The target is a TetR family transcriptional regulator from Anaerostipes.

Target sequence: MKKREDLRVVKTKANLKRVLKKLLRKKPIRKITVTELAREAVINKGTFYLHYSDIYDLYEEVILEHIEGTLGNLDYYMEFFTNPKMFVKKFLEDFDFGRLEKTFPYLHEDEHKLPLPLIVTNTLSERLMSTGLLEDTMKNKVKLTVAISCITEPFIQMREEADLICEIAGEVISNMF

Starting minibinder: LVELLASASSSDFFDLQRALYRGMRRRRRGGDDDDDDVNDVVAPFTDAGMTLDEFHAEYLRSQIELLLQLEQQ

Predicted structure:
């Protein structure tokens, strides 16, 4: 069950995210301490620990929020079902990990600590379910997870093979839906 | 892991996934047991010594197994 957060908690978390994003433009997460973050956010360290166990928890939320914002702006989700190969092509062009690194220049230094393929897969799957084009069932959610993993898992490791990824993932999606 | 995923309601599926990865990340990093609901769910995997990468691979395998089970229905 999802708990409702009060406005003070929301504002505190938003401030921490804003400050961490600012620091992440300057250095990798491993060089940012809770002490530094708290000082820049003008809060005490105790306040940070009310919301997060460590700085990596906040980091994950910052990255997730950015990815959710990026994927929320896409306007071609219908093509997933009508022209899957074109969907994959557009997605790989729009969701360029190079653009993610522009916002987070040091992401590659700590990427093994974030399951980026999973974050993208889940976010995209949720957006696709929200279209209302698939019946809201466990089977369809699992199908989306598997199908989208065919895009996200190889793309991180084989970026130069985008055409191959489009062909294979496009055929997988076409055969599952 | 398949049994855990299969027991989730459809409405909770993506939330469960996020909670599992958050729990695996937190226990690996700090070993802090203060978050009872997340720590309880992931304790079997962290107690077995599973790394986050191993959990990710097992999760993907479990998704395929679950899909195969659901296709038989």
């Amino acid at each position: 069950m999802k708990k409702r957060e009060d406005l003070r908690v929301v504002k505190t978390k938003a401030n921490l995210k804003r400050v961490l994003k600012k620091l992440l433009r300057k250095k990798p997460i491993r060089k940012i301490t809770v002490t530094e973050l708290a000082r820049e956010a003008v809060i005490n360290k105790g306040t940070f620990y009310l919301h997060y166990s460590d700085i990596y928890d906040l980091y994950e939320e910052v990255i997730l929020e950015h990815i959710e914002g990026t994927l929320g702006n896409l306007d071609y989700y219908m093509e997933f079902f009508t022209n899957p190969k074109m969907f994959v092509k557009k997605f790989l062009e729009d969701f360029d990990f190079g653009r993610l690194e522009k916002t987070f220049p040091y992401l590659h230094e700590d990427e093994h600590k974030l399951p980026l393929p999973l974050i993208v897969t889940n976010t995209l799957s949720e957006r696709l379910m929200s279209t209302g084009l698939l019946e809201d069932t466990m089977k369809n959610k699992v199908k989306l997870t598997v199908a989208i993993s065919c895009i996200t898992e190889p793309f991180i490791q084989m970026r130069e093979e985008a055409d191959l990824i489009c062909e294979i993932a496009g055929e997988v999606i076409s055969n599952m839906f | 892991l398949v049994e855990l995923l299969a027991s989730a309601s459809s409405s909770d599926f993506f939330d469960l996934q996020r909670a599992l990865y958050r729990g695996m990340r937190r226990r690996r990093r700090g070993g802090d047991d203060d978050d009872d609901d997340v720590n309880d769910v992931v304790a079997p995997f962290t107690d077995a010594g599973m790394t986050l990468d191993e959990f990710h691979a097992e999760y993907l395998r479990s998704q395929i197994e679950l899909l195969l089970q659901l296709e038989q229905q």

Every structure and binding outcome here is a computed prediction, not an assay measurement.

The first candidate is Q17A/R22N/L70F. The binder's Q17 hydrogen-bonds to target N122, its R22 grazes target D57, and its L70 rests on target M138 and K139. Predicted binding is unchanged, so the starting design remains the parent sequence. F70 also reaches target V142, while A17 gives up the hydrogen bond and N22 makes little contact. Gains and losses may cancel.

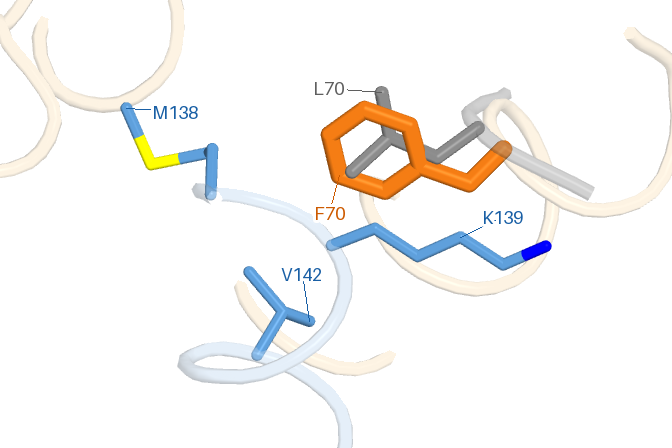
L70F near target M138, K139 and V142, with the old side chain gray, the new one orange and target residues blue. Dashes in these pictures mark polar contacts in a single prediction; the text goes by what most predictions agree on, which may be fewer bonds.

R18K/R29K changes two binder arginines: R18 forms a salt bridge with target E126, and R29 lies against target Y56, near the like-charged K113. Predicted affinity holds steady, and neither swap is kept. K18 preserves the bridge and K29 makes one with target D54, so either basic side chain seems to serve.

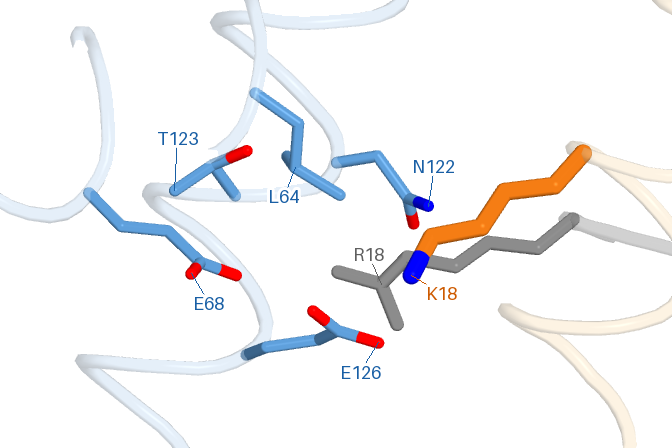
R18K with target N122, T123 and E126.

Next comes R25F/H56Q. The binder's R25 touches target Y56, while its H56 contacts target L118 and hydrogen-bonds to E153. Predicted affinity rises, and this becomes the parent sequence. F25 settles among target Y56, Y59, E60, H112, K113 and L114, and Q56 lies against target P115 and L118. An aromatic ring plausibly suits that tyrosine-lined patch better than a charged chain, though the two swaps share the credit.

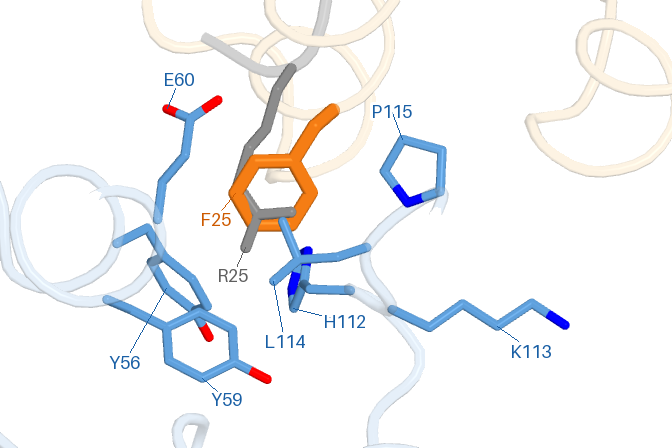
R25F among target Y56, Y59, E60 and H112 through P115.

L60V/L70V shortens the binder leucines that meet target S149 and the M138/K139/V142 patch, respectively. Predicted affinity falls sharply, and the pair is dropped. No reliable bound arrangement emerges, so there are no new contacts to read. Valine has less reach and favors helices less than leucine, and either could matter.

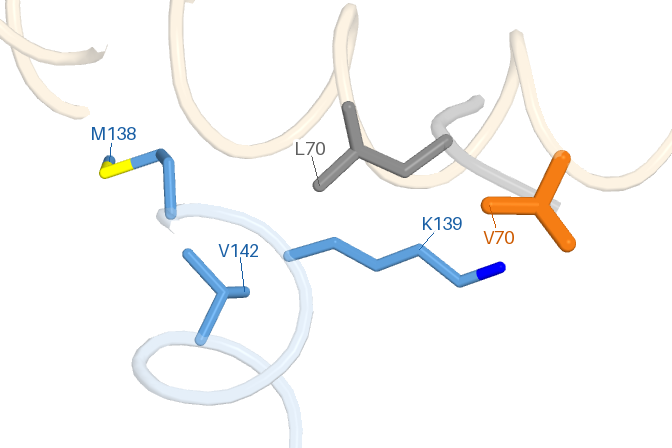
L70V with target M138, K139 and V142.

In R28Q/Q63N, the outgoing R28 hydrogen-bonds to the backbone of target E111, and Q63 touches target T145. The candidate is predicted to bind more tightly, and both swaps carry forward. Q28 rests on target H112 and hydrogen-bonds with H112 and the K113 backbone, while N63 still meets T145. A neutral amide may sit more comfortably than arginine beside that lysine, but neither swap is tested alone.

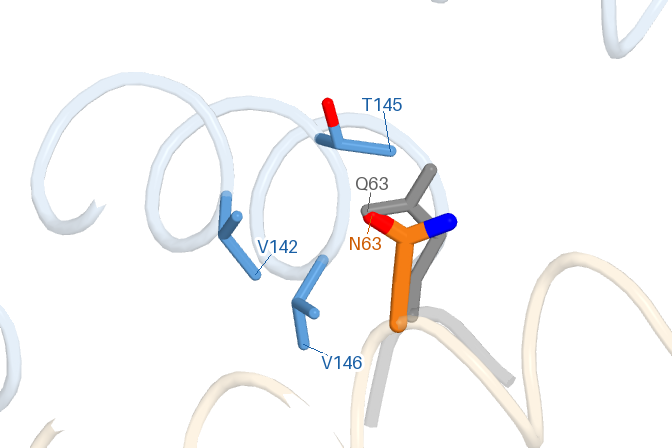
Q63N beside target V142, T145 and V146.

F13L/L60E alters the binder's F13, nestled against target M138, K141 and V142, and its L60, next to target S149. Predicted binding is greatly reduced, so the parent sequence stays. Again, the model cannot place the binder with confidence. Leucine may underfill the ring's space, and glutamate may put charge where a nonpolar group belongs. Both severe losses so far involve L60, though each has a second suspect.

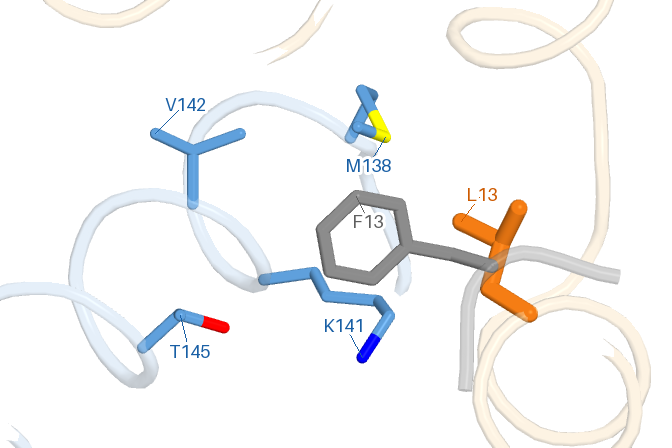
F13L with target M138, K141, V142 and T145.

The next candidate is S10E/Q28V/L66W. The binder's S10 hydrogen-bonds to target M138 and K141, its Q28 engages the target's H112/K113 loop, and its L66 contacts target V142. The combination is expected to hurt and is set aside. E10 keeps the backbone hydrogen bonds but loses serine's additional bond to K141, and V28 loses hold of the loop. W66 adds contact with target M138, which apparently does not compensate and may itself be an awkward fit.

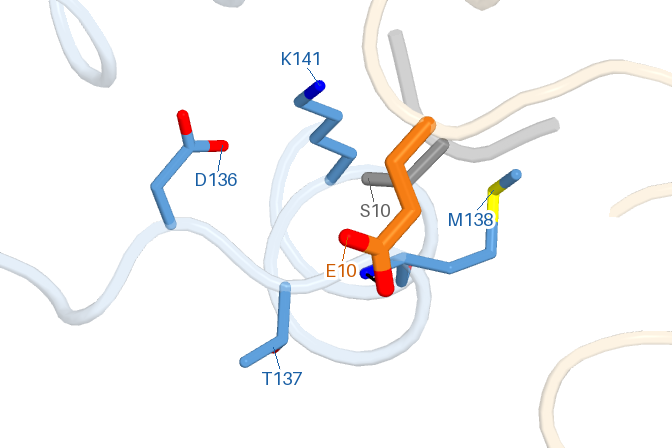
S10E alongside target D136, T137, M138 and K141.

G31L/T46V/L52T replaces two binder residues with no steady target contact, plus L52, which leans on target P115. Predicted binding is improved, making this the parent sequence. T52 keeps P115 and adds packing on target K113 and a hydrogen bond to its backbone. L31 brushes target S53 and D54, and V46 stays clear of the interface. Threonine's ability to both pack and hydrogen-bond is a plausible explanation, although the other swaps could contribute.

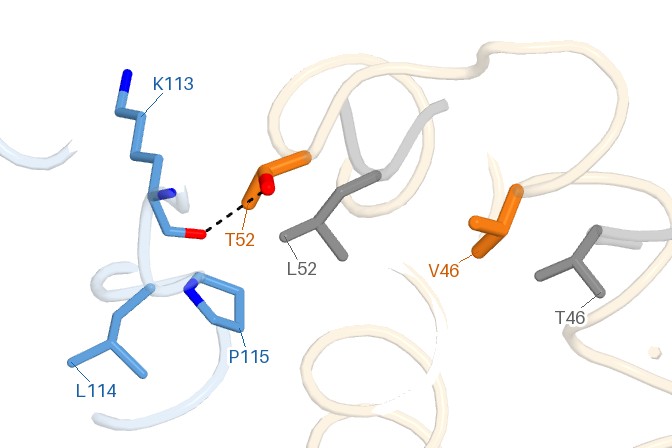
L52T and T46V, with target K113, L114 and P115.

With L5F/Q28L, both outgoing residues make only glancing contact: L5 with target M138, and Q28, in this parent sequence, with target H112 and K113. Predicted affinity is about the same, and the swaps are not adopted. F5 remains peripheral and L28 has no stable partner, suggesting that the loop contact from position 28 is dispensable here.

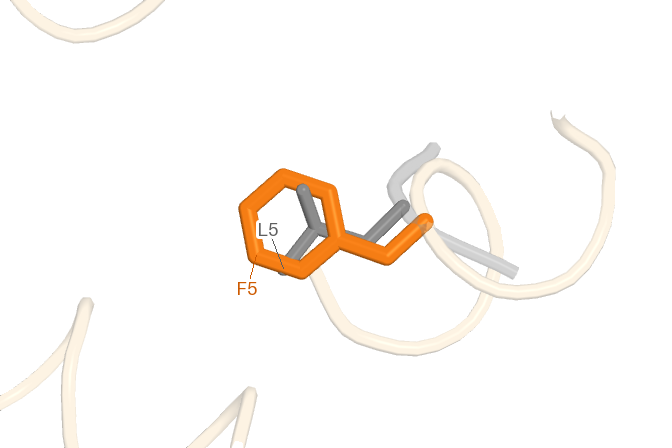
L5F, with no target residue close enough to be drawn.

L66P/L70I changes the binder's L66, on target V142, and its L70, on target M138, K139 and V142. A steep fall in predicted affinity rules the pair out. P66 loses its contact, and I70 only skims K139. Proline lacks the backbone NH that a helix needs, so it probably distorts this stretch, though isoleucine's different branching could also contribute.

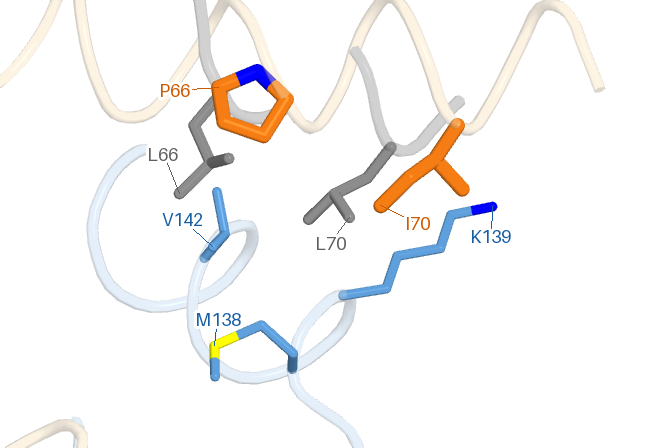
L70I and L66P near target M138, K139 and V142.

In A8K/L67V, the binder's A8 starts out just touching target M138, and its L67 sits on target V142 and K143. Predicted binding is unchanged, as is the parent sequence. K8 stays marginal and V67 retains both partners, so this helical position seems to tolerate a smaller nonpolar side chain.

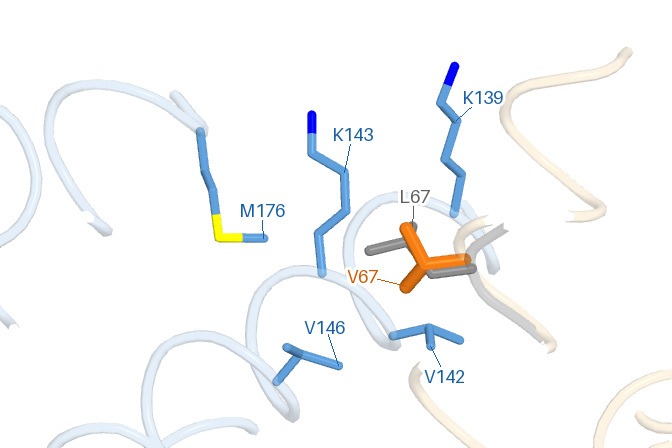
L67V with target K139, V142, K143 and V146.

Q56M/L66Q trades polarity between the binder's Q56, against target P115 and P117, and its L66, against target V142. This candidate is predicted to bind more weakly and is discarded. M56 adds target L118 and Q66 still reaches V142, so the list of contacts does not explain the loss. A polar amide may simply be a poor partner for valine.

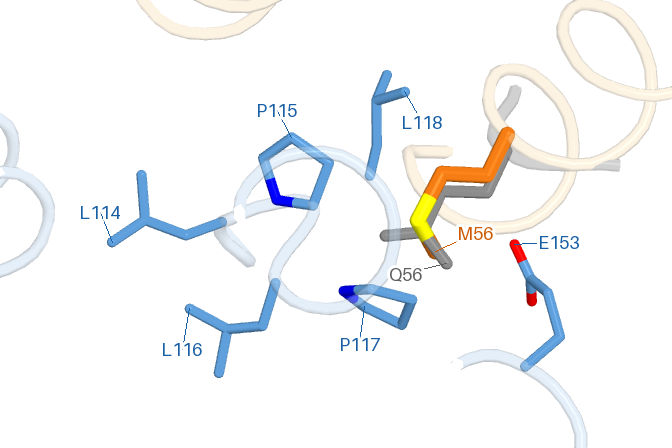
Q56M beside target L114 through L118 and E153.

Then comes R29N/Y59M. The binder's R29 forms salt bridges with target D54 and D57 and touches Y56 and H112, while its Y59 lies on target L118. The swaps are expected to help, and both join the parent sequence. N29 retains only Y56, and M59 keeps L118. The binder's R26 shifts from target D57 to D54 and E60, so that neighboring arginine may cover the acidic patch well enough. Flexible methionine could also fit L118 better.

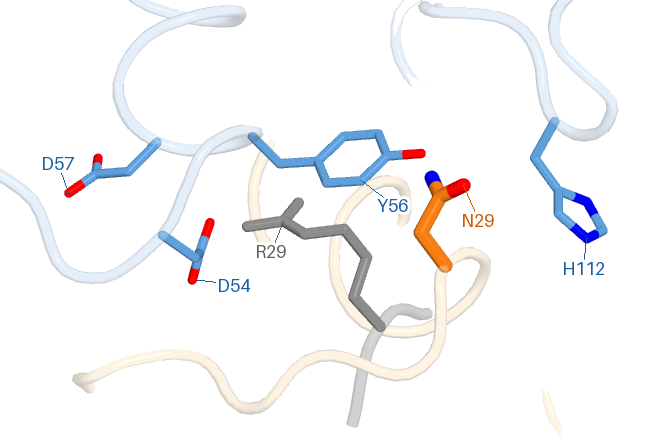
R29N with target D54, Y56, D57 and H112.

R22H/F25Y edits the binder's R22, salt-bridged to target D57 and E60, and its F25, in the patch around target Y56 and Y59. Predicted affinity stays level, and the parent sequence stands. H22 hydrogen-bonds to E60, while Y25 keeps target Y56, K113 and L114 and exchanges Y59 and E60 for P115. Either ring appears acceptable, and the salt bridges from position 22 seem replaceable.

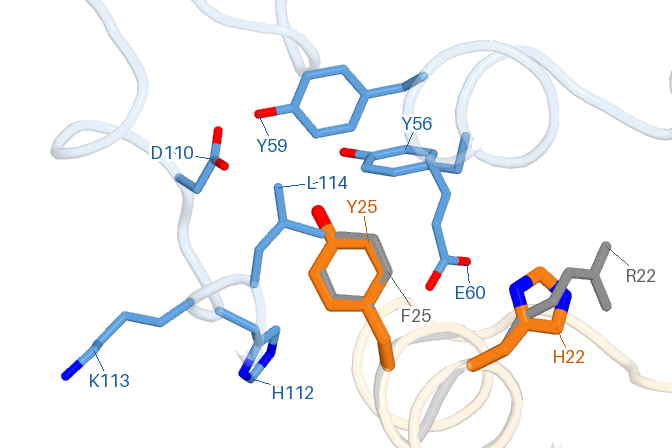
F25Y and R22H with target Y56, Y59, E60, K113 and L114.

In Q17N/D33V, the binder's Q17 hydrogen-bonds to target N122, and its loop residue D33 has no lasting target contact. Predicted affinity rises, and both swaps are kept. N17 hardly reaches N122, V33 remains off the interface, and the binder's R22 gains packing on target E60. These contacts offer little explanation, though removing a charge from the binder's aspartate-rich loop might ease repulsion.

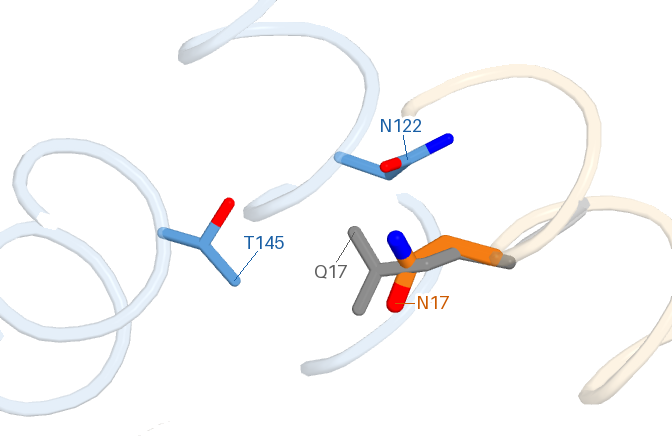
Q17N with target N122 and T145.

That candidate is the best overall, with a confidently modelled interface and far stronger predicted binding than the start. It carries Q17N/R25F/R28Q/R29N/G31L/D33V/T46V/L52T/H56Q/Y59M/Q63N.

Final sequence: LVELLASASSSDFFDLNRALYRGMFRRQNGLDVDDDDVNDVVAPFVDAGMTTDEFQAEMLRSNIELLLQLEQQ

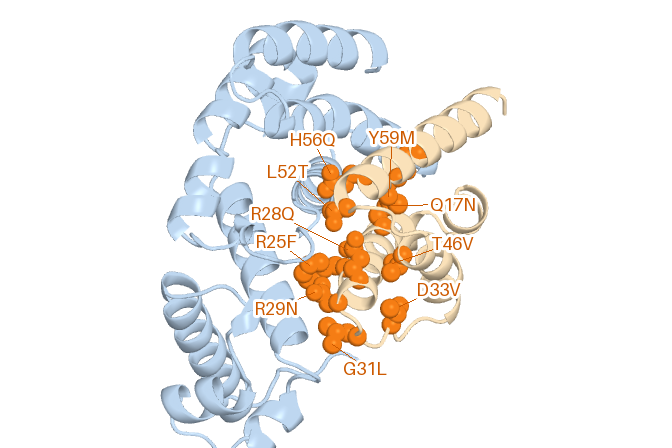
The final complex, with the target pale blue, the binder pale orange and side chains that differ from the start as orange spheres.

The predictions favor a binder that grips this target mainly with two helices. One supplies aromatic rings: F13 against target M138, K141 and V142, F14 against M129 and its neighbors, Y21 against L118 and I119, and phenylalanine or tyrosine at 25 beside Y56. The same helix offers a small hydrogen-bonding serine at 10, a positive charge at 18 for target E126, and arginines at 22 and 26 for the acidic D54/D57/E60 patch, though histidine can serve at 22.

On the other helix, the favored design has T52 hydrogen-bonding to the target's K113 backbone, Q56 and M59 on target L118, and leucines at 60, 66 and 70. Phenylalanine is tolerated at 70 and valine at 67. Because the swaps came in groups, individual blame is uncertain, but the predictions argue against shrinking F13, shortening or charging L60, putting valine or isoleucine at 70, and replacing L66, especially with proline.